Biochemist: How does the starting nanobody sit on its target, thymidylate synthase from Nonlabens?

Target: MNPVKVDQFDFGQLEYYSCFVIGKIDPNVVVDDNVAKVLLNSSKKYFGKNKYVYISDREIGHNVDLSVYKYVDAKRVIGIAIVSSHREELIVSAGKEQAAYSGSFGVFNTMDSAISWAESLVEGQDQ

Starting binder: QVQLVESGGGLVQAGASLRLSCAASGSTVNSVSAILGWYRQAPGKQRELVAAIANYNGYTNYADSVKGRFTISRDRAKNMVYLQMNSLKPEDTAVYYCNFFRPRIGSTEESWGQGTQVTVSS

The two are predicted to dock like this:
Amino acid sequence: MNPVKVDQFDFGQLEYYSCFVIGKIDPNVVVDDNVAKVLLNSSKKYFGKNKYVYISDREIGHNVDLSVYKYVDAKRVIGIAIVSSHREELIVSAGKEQAAYSGSFGVFNTMDSAISWAESLVEGQDQ
Amino acid sequence: QVQLVESGGGLVQAGASLRLSCAASGSTVNSVSAILGWYRQAPGKQRELVAAIANYNGYTNYADSVKGRFTISRDRAKNMVYLQMNSLKPEDTAVYYCNFFRPRIGSTEESWGQGTQVTVSS
């Protein structure tokens, strides 16, 4: 699976596709204000005014400071997906993130199911 | 199933221009997740990406060797993908393939055209 663009950072990377982006953040990183702003600025440059879905690849896992969701514009980031083959171990922490995020939120065992969900969300937008 | 038919290849002199066309058809060709592209394969070499365009946001990506010389574009109404090739060099000689790709890890929907030959003489 080949992304259209990759933004590489010292804390992870963003893999950009047509209507979604996959975030792969290093396991010793906390996604705090500084990291979140870098991710959001990079995504804003790529998607512009288009609505999109952020897919968090958490197979290895990382930590998120819940306060960063204050910076997420749910009118642009219309969906957030969490992906891990260990989904059941993430349900409590993902529930806290879901409560902090005002858009559509999902937790998935496989990347393919998250991608299908993202596609359906974007296709469902009235333009 | 997406089907792709290339045209516009030929023999040209170095420094010339060519425009490749790809007619795309199928129920998923306009999917928001789809990426359309051009690849090329020179004799004895592996197939390499030349240019890609994302269906949804129109973002384009190019191989370093063609940046500034080649332009990918799409006509959504006609389901056409184009590759404008300017300032052609002998090293651009290859079979050029149109590609359709809808990202999946387990069951990627991908289609290839049969290819069109581009030959650039010095």

Structural biologist: Numbering sequentially along each chain, CDR1 lies against the target helix bearing Glu119 and Val122. CDR2 meets the target's Ser18 loop, Val4 and Tyr46, while CDR3 spans its Met1, Asp112 and Glu119. All structures and outcomes here are computed predictions, unverified by measurement.

Biochemist: How would binding shift with N57S as the first step?

Structural biologist: It is predicted to strengthen. In CDR2, Asn57 touches target Tyr46 and hydrogen-bonds to its backbone. Serine bonds to the Tyr46 side chain instead, touches target Phe47 and pairs backbone to backbone with target Ser18. The shorter residue may let the loop settle closer. Although binder Ser31 loses its bond to target Glu119, this becomes the working design.

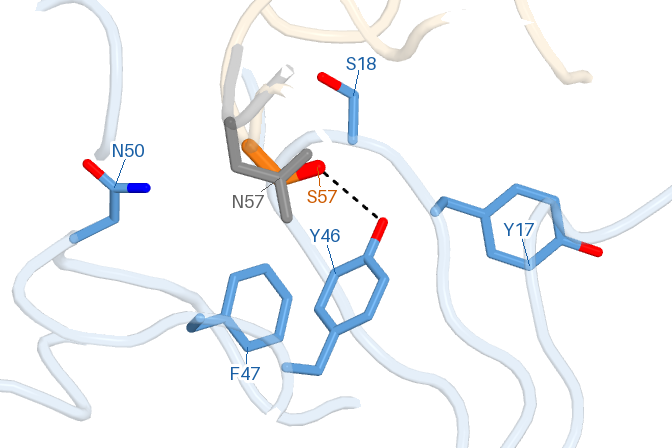
N57S, with the old side chain gray, the new one orange, and target residues including Ser18, Tyr46 and Phe47 blue. These views use one predicted model apiece and draw its polar contacts as dashes; the text goes by what most predictions agree on, which may be fewer bonds.

Biochemist: Pick the word for binding with S33T: stronger or weaker?

Structural biologist: Weaker, in the model. Threonine preserves this CDR1 position's hydrogen bond to target Glu119 and adds contact with target Phe20, and binder Ser31 regains its bond. These contacts don't explain the decline. Ser33 stays.

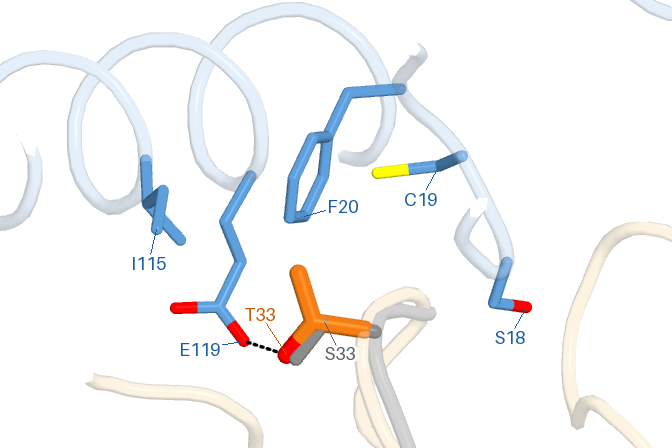
S33T beside target Phe20, Ile115 and Glu119.

Biochemist: Give me a call on A54Y: keep, cut, or indifferent?

Structural biologist: Cut; predicted binding worsens sharply. Ala54 in CDR2 rests against target Ser18, and with tyrosine the binder cannot be placed reliably. There is probably no room for a ring.

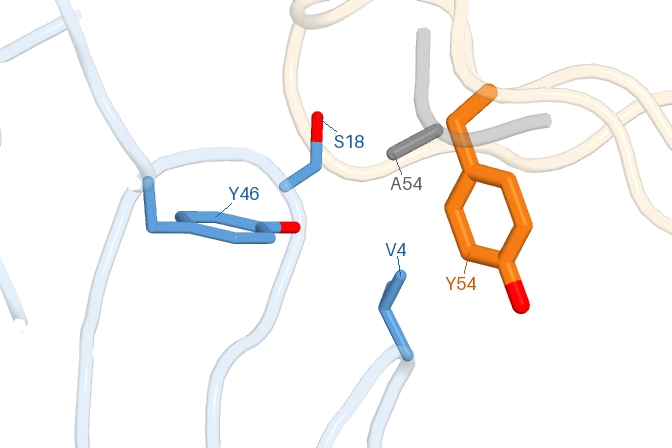
A54Y near target Val4, Ser18 and Tyr46.

Biochemist: Would binding suffer with V32W+G106R?

Structural biologist: Yes, it is expected to suffer badly. In CDR1, tryptophan gives up valine's packing against target Cys19 and Glu119 and reaches target Asp126, while binder Ser57 loses some contact with target Ser18. In CDR3, Arg106 retains glycine's backbone bond to target Asp112. I suspect the bulky tryptophan, but neither substitution appears alone.

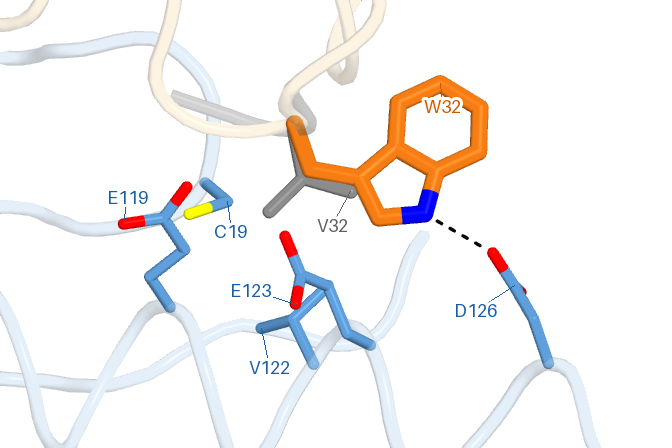
V32W among target Cys19, Glu119, Val122 and Asp126.

Biochemist: How would binding respond to R102G?

Structural biologist: The prediction is a large loss. Arg102 in CDR3 forms a salt bridge with target Glu119, whereas glycine makes no lasting contact. Binder Pro103 also leaves target Tyr17. Removing the charge pair likely hurts, and glycine may loosen the loop.

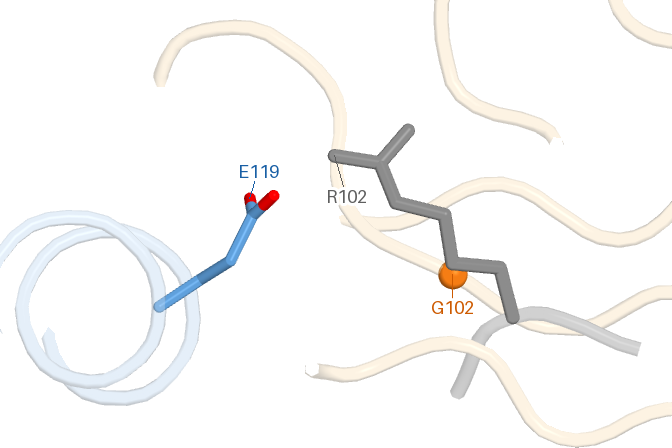
R102G opposite target Glu119.

Biochemist: Stronger or weaker with F101Y?

Structural biologist: Stronger, by prediction. Phe101 in CDR3 lies against target Met1. Tyrosine instead contacts target Asn2 and hydrogen-bonds to its backbone, so the added hydroxyl plausibly anchors the ring. Binder Pro103 loses touch with target Phe20, but Tyr101 joins the working design.

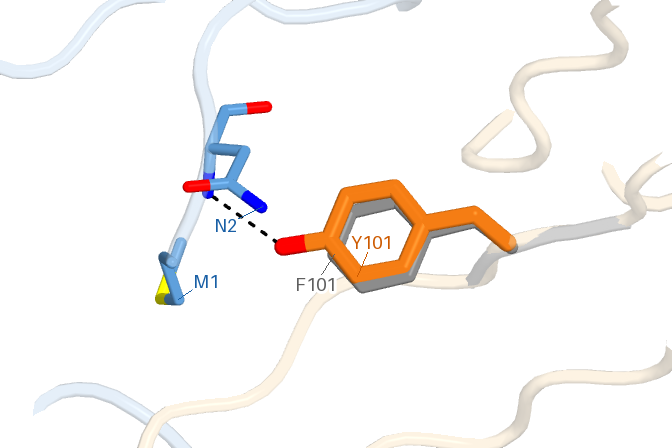
F101Y beside target Met1 and Asn2.

Biochemist: Keep, cut, or indifferent on Y101P?

Structural biologist: Cut; computed binding is far worse, and no dependable arrangement of the complex emerges. Proline removes the ring and hydroxyl that meet target Asn2, and may distort the base of CDR3.

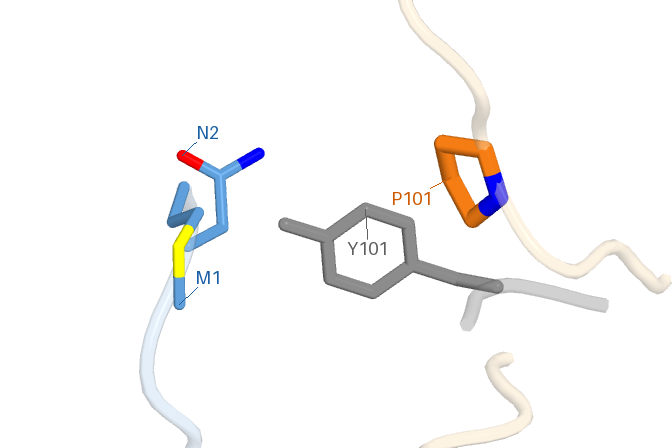
Y101P laid onto the earlier design's pose, with target Met1 and Asn2.

Biochemist: If the next step were Y56H+G106L, would binding suffer?

Structural biologist: No, it is predicted to improve. In CDR2, histidine retains tyrosine's contacts with target Ser18, Cys19, Asn50 and Val122, and still bonds to the backbone of target Lys51, though it stops packing there. A smaller polar ring apparently suffices. Binder Leu106 keeps the backbone bond to target Asp112. Elsewhere, binder Ser31 regains target Glu119, while binder Ser57 loses some contact with target Ser18. Neither substitution can take sole credit, and both enter the working design.

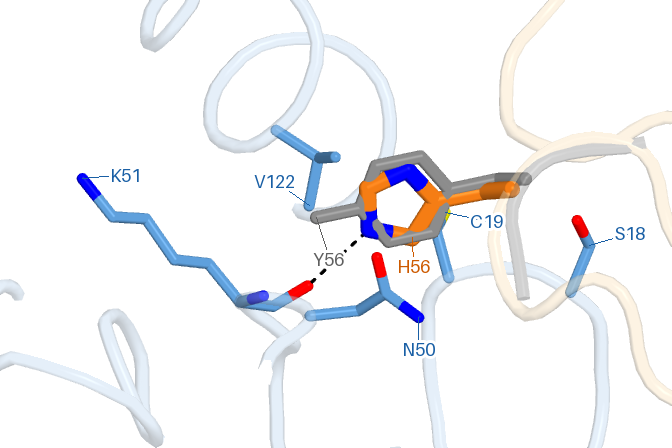
Y56H among target Ser18, Cys19, Asn50, Lys51 and Val122.

Biochemist: How would binding shift with I105M?

Structural biologist: The model suggests little change. Like Ile105 in CDR3, methionine touches target Met1 and Met111 and bonds through its backbone to target Asp112, though it no longer packs against that aspartate. Either hydrophobic side chain seems adequate, and Ile105 stays.

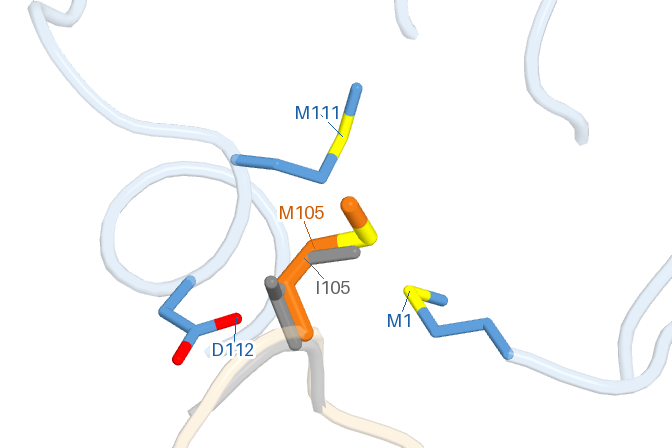
I105M near target Met1, Met111 and Asp112.

Biochemist: Which word fits Y101F, stronger or weaker?

Structural biologist: Weaker, as modelled. The ring returns to target Met1 and loses the bond to target Asn2, while binder Ser31 releases target Glu119. This reversal supports a role for the hydroxyl, so Tyr101 remains.

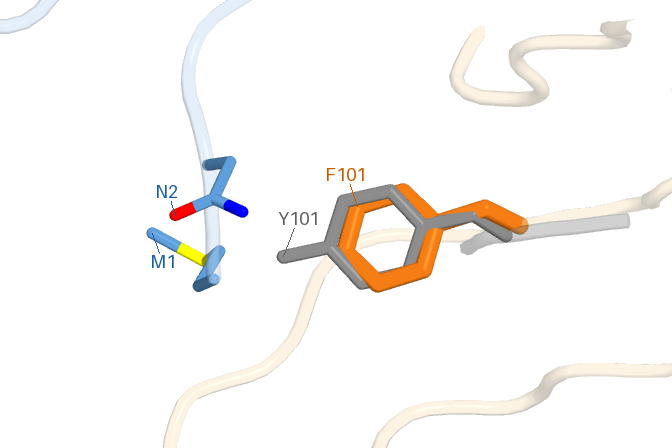
Y101F beside target Met1 and Asn2.

Biochemist: Your call on V32R?

Structural biologist: Cut; predicted binding worsens. Arginine gains a salt bridge with target Asp126 and a backbone bond to target Glu123, but loses valine's packing against target Glu119. Tryptophan loses that too, suggesting that a compact fit against the helix matters more than reach.

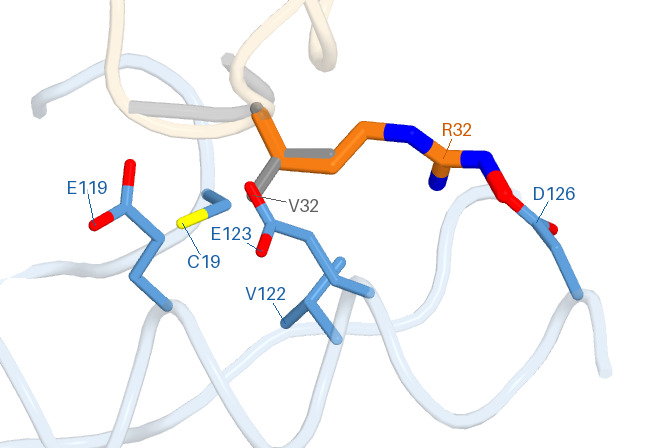
V32R among target Cys19, Glu119, Glu123 and Asp126.

Biochemist: Would I105T hurt binding?

Structural biologist: No, it is expected to hold steady. Threonine still touches target Met1 and Met111 and keeps the backbone bond to target Asp112, trading packing on that residue for a side-chain hydrogen bond. Binder Ser31 loses its bond to target Glu119. The position seems tolerant, and the working design keeps Ile105.

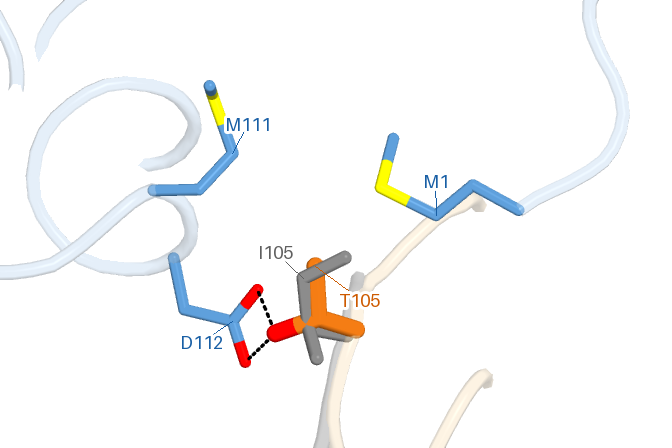
I105T near target Met1, Met111 and Asp112.

Biochemist: What would S33T+P103H do to binding?

Structural biologist: Weaken it greatly, the model predicts. Binder Thr33 here lacks serine's hydrogen bond to target Glu119. In CDR3, His103 keeps proline's contact with target Met1 but loses target Tyr17, and neighbouring Arg104 lets go of target Asp112, Ile115 and Ser116. Proline may hold the loop in shape, but S33T is also unfavorable alone, so both could contribute.

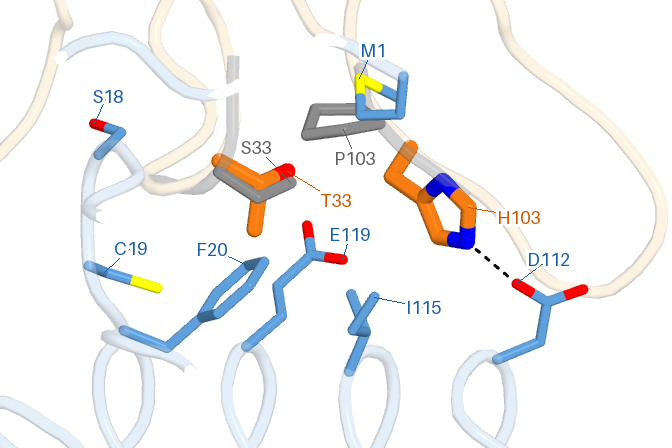
S33T+P103H with target Met1, Phe20, Asp112, Ile115 and Glu119.

Biochemist: Stronger or weaker for S33R+Y101N?

Structural biologist: Predicted weaker. Binder Arg33 replaces serine's hydrogen bond with a salt bridge to target Glu119 and touches target Phe20 and Ile115. Meanwhile binder Arg104 loses its own contacts with Glu119 and Ile115, so the arginines may compete. Binder Asn101 also gives up tyrosine's hold on target Asn2. The two effects cannot be separated.

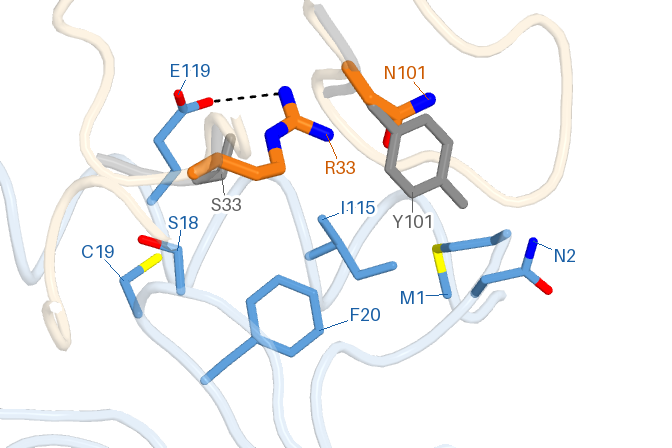
S33R+Y101N with target Asn2, Phe20, Ile115 and Glu119.

Biochemist: Keep, cut, or indifferent on S31N+S107P?

Structural biologist: Cut; computed binding falls steeply. Binder Asn31 keeps the bond to target Glu119 and adds one to target Glu123. In CDR3, however, Pro107 loses serine's backbone bond to target Asp112, and binder Val32, Arg104 and Ile105 each shed some packing. Proline's lack of an amide hydrogen is a plausible cause, though this step doesn't isolate it.

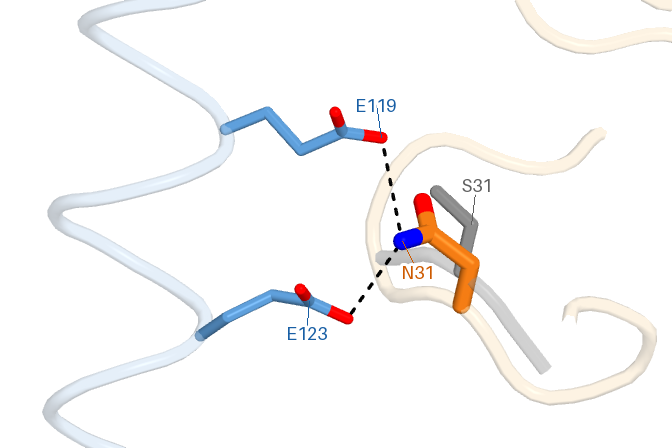
S31N beside target Glu119 and Glu123.

Biochemist: Which design comes out best overall?

Structural biologist: The one carrying Y56H+N57S+F101Y+G106L, predicted to bind far better than the start, with a confidently modelled interface.

Its sequence is: QVQLVESGGGLVQAGASLRLSCAASGSTVNSVSAILGWYRQAPGKQRELVAAIANHSGYTNYADSVKGRFTISRDRAKNMVYLQMNSLKPEDTAVYYCNFYRPRILSTEESWGQGTQVTVSS

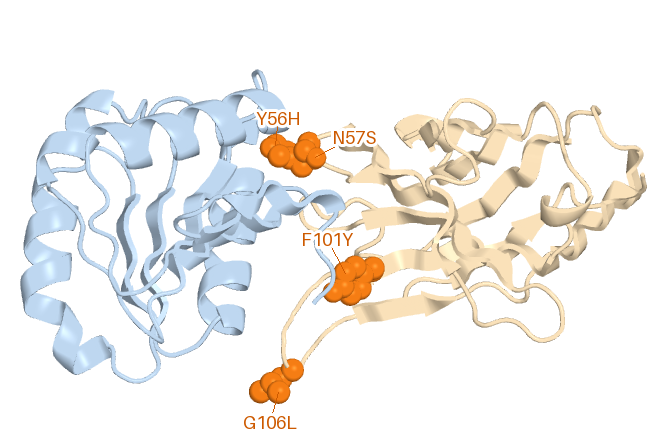
The final complex, with the target pale blue, the binder pale orange, and side chains that differ from the start as orange spheres.

Biochemist: So what does this target want from a binder?

Structural biologist: The predictions favor surrounding target Glu119 with small hydrogen-bonding serines at binder positions 31 and 33, compact valine at 32, and positive arginines at 102 and 104. In CDR2, they favor small residues at 54 and 57 beside target Ser18, and a polar ring at 56, with histidine supported only alongside binder Leu106.

In CDR3, they favor tyrosine at 101 to reach the backbone of target Asn2, probably proline at 103, and a backbone at 105 to 107 free to bond with target Asp112. Binder position 105 accepts isoleucine, methionine or threonine. They argue against bulk at binder positions 32 and 54, enlarging Ser33, removing Arg102, and proline at 101 or, less certainly, 107.